Target, an HNH domain-containing protein from Candidatus Bathyarchaeota (possibly a single domain of it): MSQFPEEVVKQAFLRANARCQCEREGHAHSTFTCFKQIIWENRGNSTERSGWEAHYMVSPEEGGKPTVENCEILCWDCYTKKVQSQ

Starting design, a 71-residue minibinder: QPIVNFSEAQQDELLRLEREIVEAAKAEGVDLSEDFNGDKPKNPSIARAYYRFREAHREAVAERLALQAAQ

Predicted starting complex, target first:
């Protein structure tokens, strides 16, 4: 399984303004965009509320590349719901 | 779409300012993920650190876009 290079994730995180980018319905957020504050150092930390992950918008199985354009920053709640709903 | 990639110097400054938000939250004893109400932090000290980050972010985006337009 390919991983995003750290430089890609850093760019995506900063372009996301250090906030969750989720615009999906049915999650815990009541706003159109989640905007939950996340913390750089808590990537992959499922036990912190500010935990988050980099998510492939187009999966590698579907030909998605590990690029900034294909890297979505999701708080842990939104990340887990995205995975479950797919 | 116009993709704004920050320079290494811009990344360093933005991450430094992000760290300041985290430190403000620790100093206030506030869970950062619970403090935000929409797009605005409720705690004044956290808000000041957050807006410094936001302003630096806005300036960095504007600088990169101007360089793209100059090509």
């Amino acid at each position: 399984m390919s991983q995003f290079p750290e430089e890609v994730v850093k760019q995506a995180f900063l372009r996301a303004n250090a906030r969750c980018q989720c615009e999906r319905e049915g999650h815990a957020h009541s706003t159109f965009t989640c905007f939950k504050q996340i913390i750089w150092e808590n990537r992959g930390n499922s036990t912190e509320r500010s935990g988050w992950e980099a998510h492939y918008m187009v999966s590698p199985e579907e030909g998605g590349k590990p690029t900034v354009e294909n890297c979505e920053i999701l708080c842990w709640d939104c990340y887990t719901k995205k995975v479950q709903s797919q | 779409q116009p993709i704004v990639n920050f320079s290494e110097a811009q990344q360093d400054e933005l991450l430094r300012l992000e760290r300041e938000i985290v430190e403000a939250a620790k100093a206030e004893g506030v869970d950062l993920s619970e403090d935000f109400n929409g797009d605005k932090p409720k705690n004044p000290s956290i808000a000041r650190a957050y807006y410094r980050f936001r302003e630096a972010h806005r300036e960095a985006v504007a600088e990169r876009l101007a360089l793209q337009a100059a090509q």

The site combines a target helix, which presents K10, Q11, F13, L14 and R15, with target loops that include N17 to R19, Q37 to E41, and R49. The binder meets it with its N-terminal loop, helix 1, helix 2 and the loop between those helices.

All structures and outcomes here are computed by a prediction model, and none is measured in an experiment. Each design is built from and compared with the baseline, the best design up to that point. Target residues are always identified as such, and all others belong to the binder.

## Design 1: E18Q

With E18Q in helix 1, the design is expected to be a stronger binder and becomes the baseline. E18 rests against target F13 and hydrogen bonds to the backbone of target W40. Q18 keeps these contacts, reaches target I39 and adds a hydrogen bond to the backbone of target I38. An amide can donate as well as accept hydrogen bonds, which may suit this exposed backbone better than a carboxylate does.

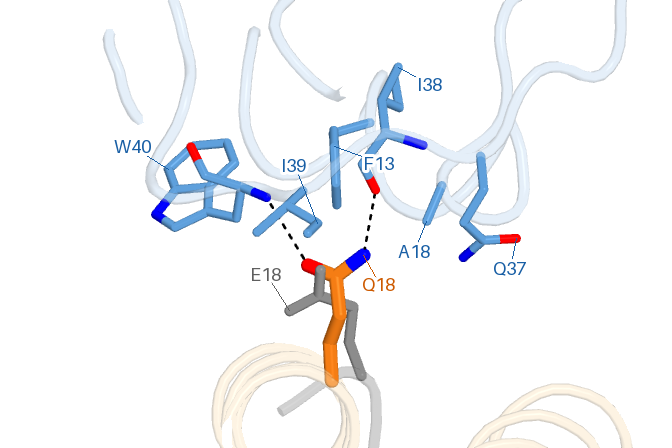
E18Q, with the old side chain in gray, the new one in orange, and target residues including F13, I38, I39 and W40 in blue. Only one of the repeated predictions is pictured each time, with dashes for its possible hydrogen bonds; the text goes by what most predictions agree on, which may be fewer bonds.

## Design 2: Q18K

Q18K is expected to give a much weaker binder, so Q18 stays. The model cannot place this design reliably, leaving its contacts unknown. Lysine is charged and its side chain cannot accept a hydrogen bond, so it plausibly fails to match the target backbone that glutamine engages.

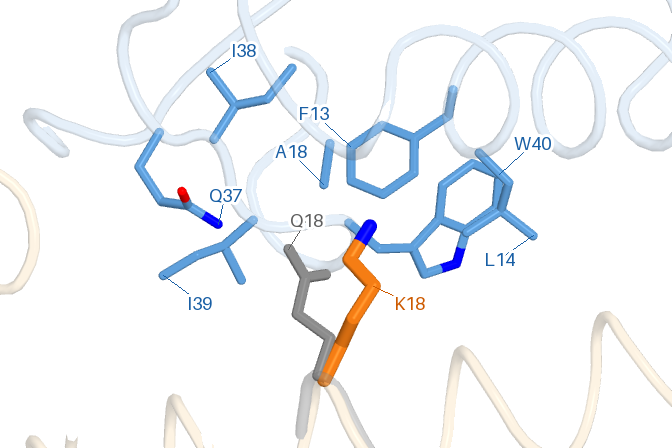
Q18K, superimposed on the baseline pose, near target F13, I38, I39 and W40.

## Design 3: Q18Y

The Q18Y design is expected to be a weaker binder and is set aside. Tyrosine keeps the hydrogen bond to target I38, forms another to target Q37 and touches target A18, but gives up target F13, I39 and the W40 backbone. L15 also loses target F13, suggesting that the bulky ring disturbs the surrounding fit.

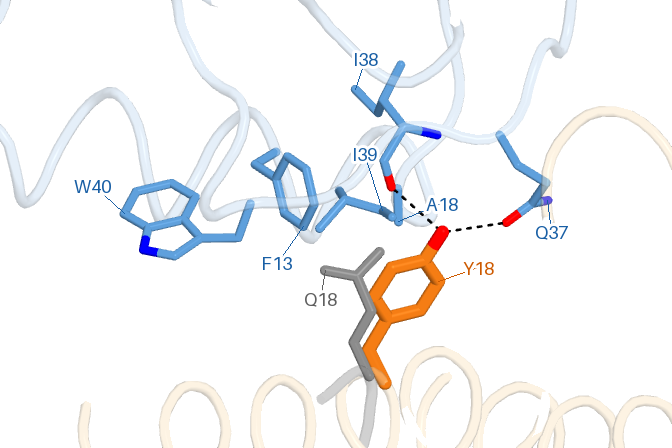
Q18Y among target F13, A18, Q37, I38 and W40.

## Design 4: Q11L

Q11L, in helix 1, leaves predicted binding about the same and is not kept. Like glutamine, leucine lies against target K10 and L14, and it also reaches target Q11. Elsewhere, F53 gains contact with target L14, while binder R19 loses its salt bridge to target E41. The added packing brings no evident net benefit.

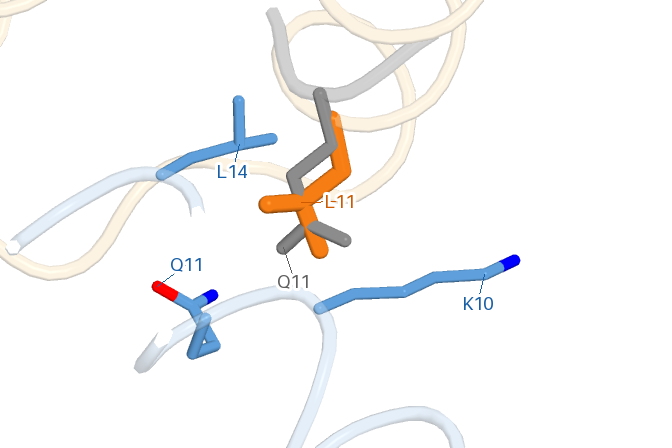
Binder replacement Q11L beside target K10, Q11 and L14.

## Design 5: F53L

A weaker binder is expected from F53L in helix 2, and the baseline stands. F53 sits against target A18, whereas leucine only grazes target N17. Q18 also loses its hydrogen bond to target W40, D39 its salt bridge to target R19, and I3 its packing with target R15. These scattered losses suggest that the ring helps position the wider interface.

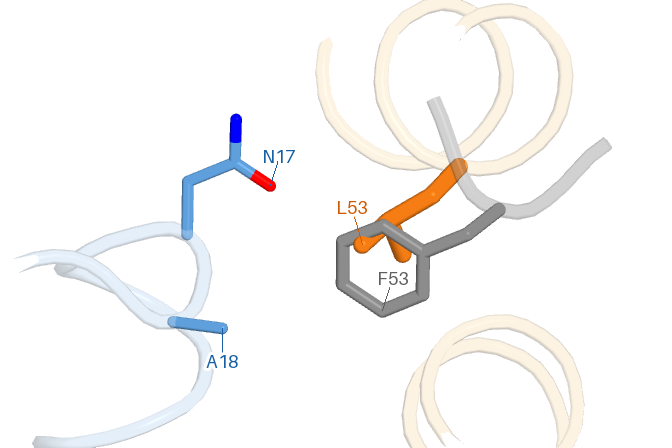
F53L next to target N17 and A18.

## Design 6: R19L+D39E

R19L+D39E is expected to be a comparable binder, and neither replacement is retained. In helix 1, L19 gives up the salt bridge to target E41, while in the connecting loop E39 preserves the one to target R19. Nearby packing rearranges, with I21 meeting target I39 and V22 shifting to target E41, and Q18 loses its hydrogen bond to target I38. The gains and losses may offset each other.

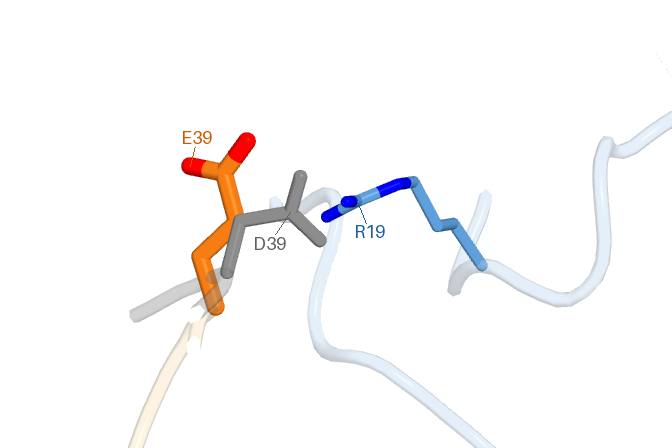
D39E and target R19, with the baseline binder superimposed on the new pose.

## Design 7: D39N

Predicted binding is essentially unchanged by D39N, so D39 remains. Its salt bridge to target R19 becomes a hydrogen bond from the neutral amide. This suggests that a polar partner for the arginine is sufficient here, with or without a negative charge.

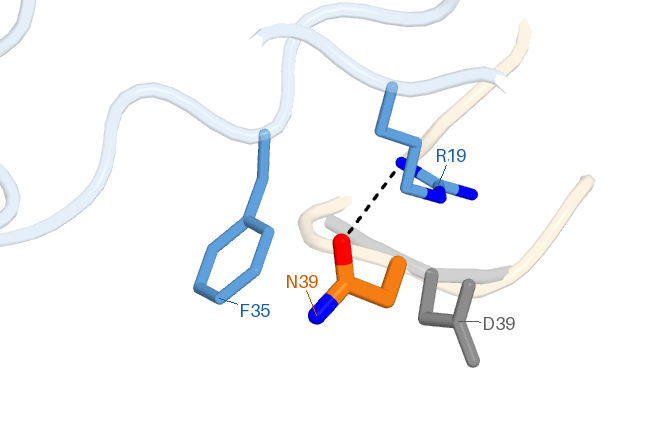
D39N with target R19 and F35.

## Design 8: Q18K+F36K

Combining Q18K+F36K yields what is expected to be a much weaker binder, and the pair is discarded. In the baseline, Q18 engages the target backbone and the loop residue F36 leans on target Q37. No dependable arrangement emerges for the new complex. Q18K alone already causes a large predicted loss, so the effect of F36K cannot be separated.

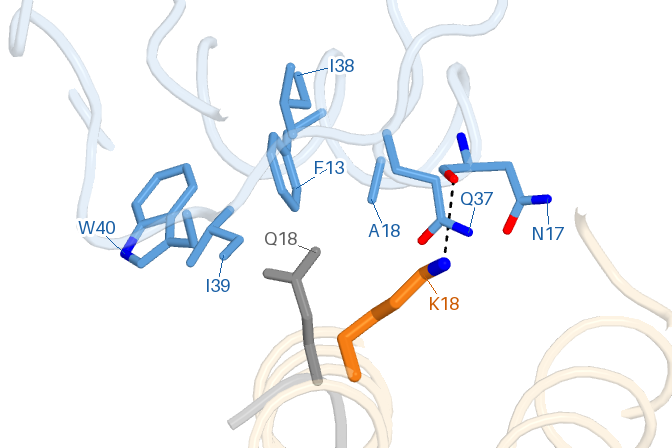
Q18K amid target F13, Q37, I38, I39 and W40.

## Design 9: Q11K+R64Q

The Q11K+R64Q design is expected to be a stronger binder, and both replacements join E18Q in the baseline. K11 keeps the packing against target K10 and L14, adds target Q11, and forms a salt bridge with target E7, although binder E8 now also lies near that like charge. Position 64, in helix 2, has no consistent target contact before or after. The salt bridge is a plausible contributor, since leucine at position 11 packs similarly without benefit, but neither replacement is tested alone.

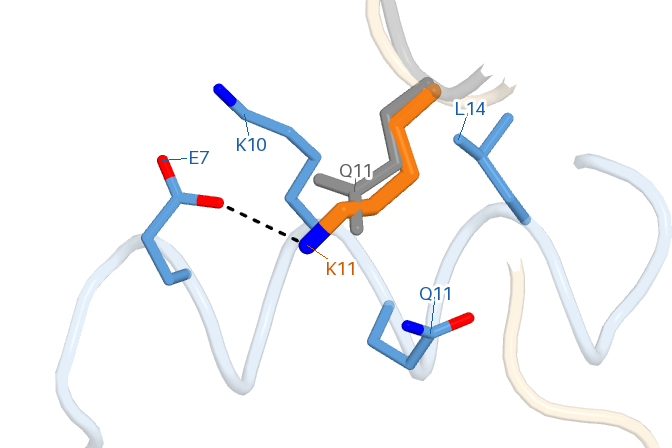
Binder replacement Q11K with target E7, K10, Q11 and L14.

## Design 10: N5D

N5D, in the N-terminal loop, is expected to bind about as well as the baseline and is not adopted. The hydrogen bond to target R15 becomes a salt bridge, and D5 also touches target Q11. Neighboring F6 loses its contact with target R15, which may cancel any gain from the charge pair.

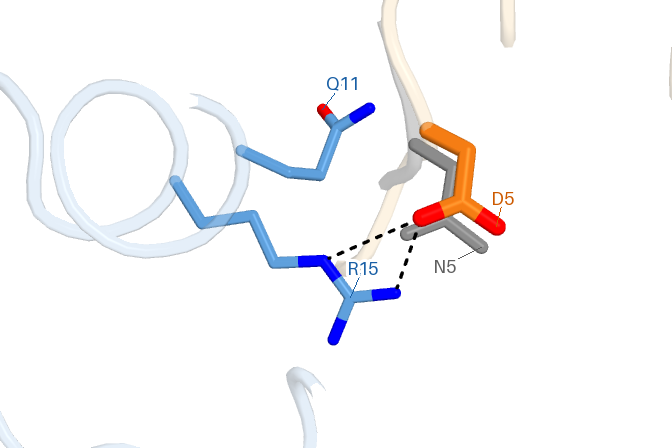
N5D alongside target Q11 and R15.

## Design 11: F6I

With F6I, a much weaker binder is expected, and F6 is retained. From the N-terminal loop, phenylalanine covers target L14 and R15 while its backbone hydrogen bonds to target Q11. Isoleucine makes only marginal contact with target Q11 and L14. New salt bridges from E8 and D12 to target K10 do not compensate, suggesting that the broad ring anchors this loop in a way the smaller, branched side chain cannot.

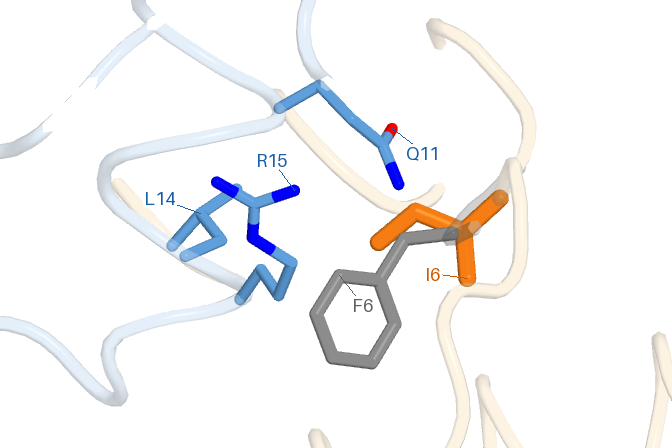
F6I against target Q11, L14 and R15.

## Design 12: Q18N

Q18N is expected to make a weaker binder, so glutamine stays. Asparagine keeps the same packing with target F13 and I39 and the same hydrogen bonds to the backbone of target I38 and W40. The contacts therefore do not explain the result, though the shorter side chain may reach these partners with poorer geometry.

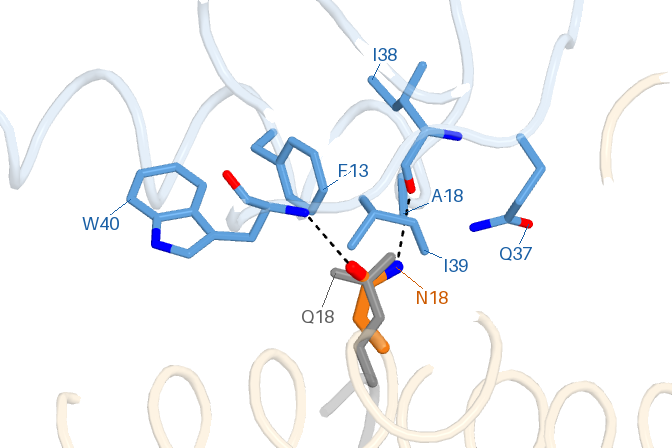
Q18N near target F13, I38, I39 and W40.

## Design 13: L14E+Y50T

L14E+Y50T is expected to be a far weaker binder and is not carried forward. In the baseline, binder L14 in helix 1 contacts target L14, and Y50 in helix 2 hydrogen bonds to target R19. The new design has no reliable placement. A charge at a hydrophobic contact could be responsible, as could threonine's short reach, but the paired change cannot distinguish them.

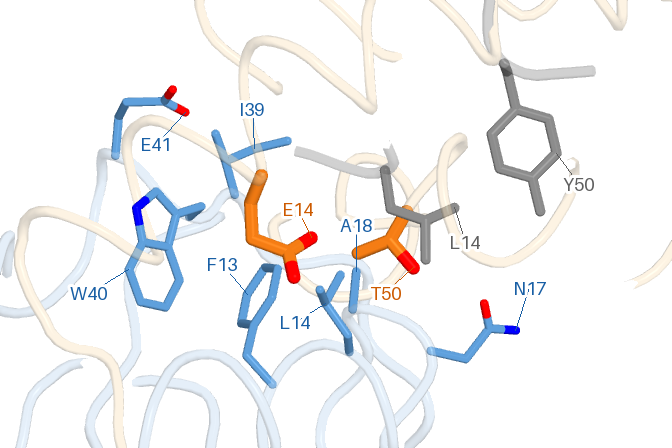
L14E+Y50T, overlaid on the baseline pose, with target residues including F13, L14, N17 and A18.

## Design 14: V22A

Neither a stronger nor a weaker binder is expected from V22A in helix 1, and the baseline holds. Valine rests on target I39, whereas alanine only brushes target I39 and E41. Q18 loses its hydrogen bond to target I38, while gains elsewhere include a salt bridge from D31 to target R49. The bulk of valine appears dispensable.

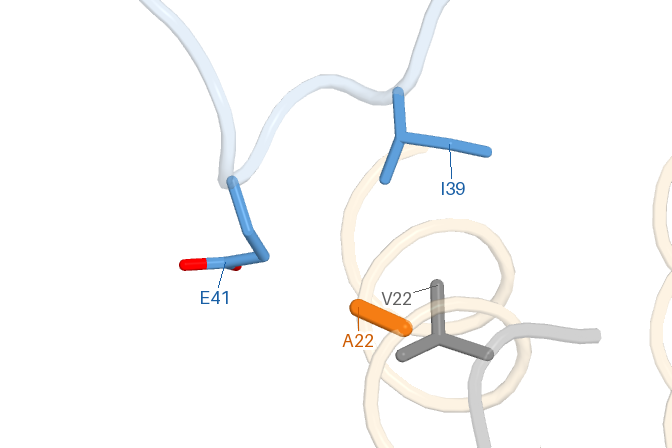
V22A beside target I39 and E41.

## Design 15: I3N

I3N, in the N-terminal loop, is expected to produce a stronger binder and enters the baseline. Isoleucine scarcely reaches target R15, whereas asparagine hydrogen bonds to it. A polar side chain probably complements the arginine's charged end better than a hydrocarbon does.

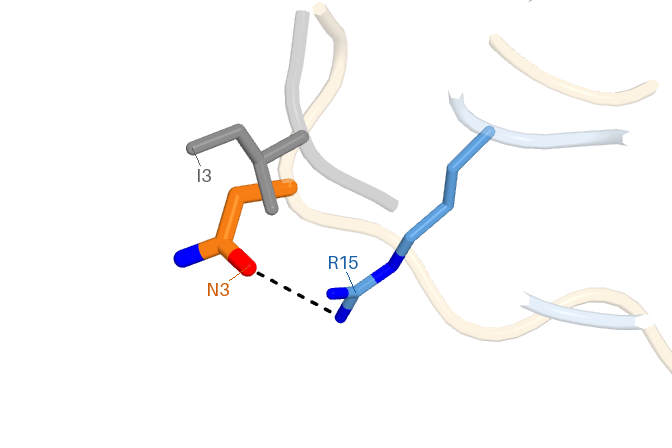
I3N next to target R15.

## Design 16: S7T+F36L

S7T+F36L is expected to be a binder of similar strength, and neither loop replacement is kept. Position 7 makes no sustained target contact as serine or threonine. L36 lies against target Q37 as F36 does, suggesting that this contact does not require an aromatic ring.

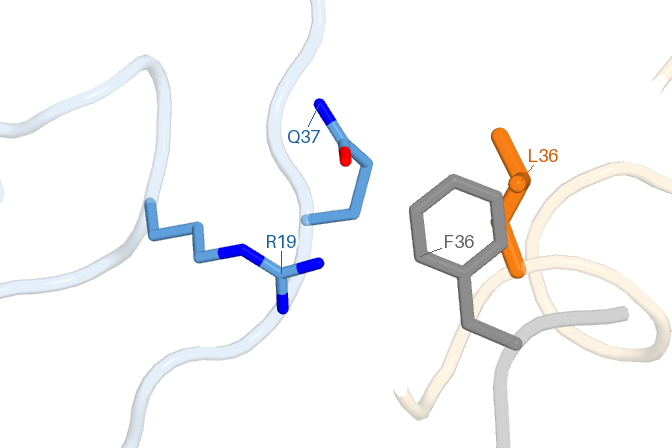
F36L with target R19 and Q37.

## Final design and target preferences

The best overall is design 15, which carries I3N+Q11K+E18Q+R64Q. It is expected to be a much stronger binder than the starting design, and its interface is predicted with confidence.

Final sequence: QPNVNFSEAQKDELLRLQREIVEAAKAEGVDLSEDFNGDKPKNPSIARAYYRFREAHREAVAEQLALQAAQ

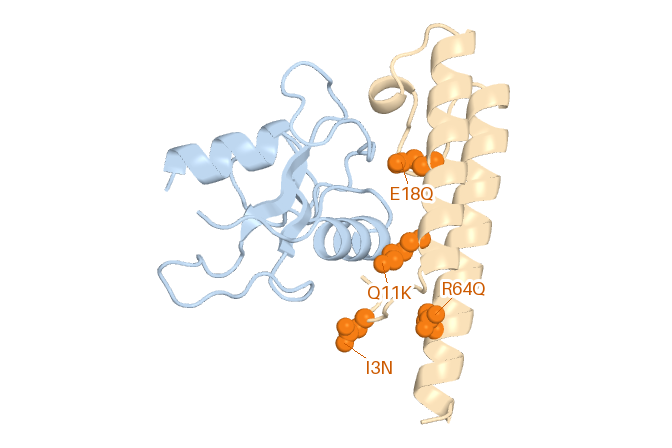
The final complex, with the target in pale blue, the binder in pale orange and the side chains of I3N+Q11K+E18Q+R64Q as orange spheres.

The predictions favor a binder that covers the hydrophobic patch around target F13 and L14 and hydrogen bonds to the adjacent backbone at target I38 and W40. Binder F6, L14 and L15 supply the cover, although L14 is changed only in a pair and L15 is untested. Position 18 supplies the backbone bonds, with glutamine preferred over glutamate, asparagine, tyrosine and especially lysine. Phenylalanine is favored over the aliphatic alternatives tried at positions 6 and 53, even though F53 makes no steady target contact in the final complex.

Around this center, the predictions favor polar partners for the target's charged residues: asparagine at position 3 for target R15 and, tested only alongside R64Q, lysine at position 11 for target E7. Target R19 is met by Y50 and by an acid or amide at position 39. Positions 5, 7, 19, 22, 36 and 39 tolerate the replacements tried, and at 5 and 39 a salt bridge shows no predicted advantage over a hydrogen bond. The changes to avoid are removing the rings at 6 or 53, altering the length or charge of Q18, and introducing L14E+Y50T together.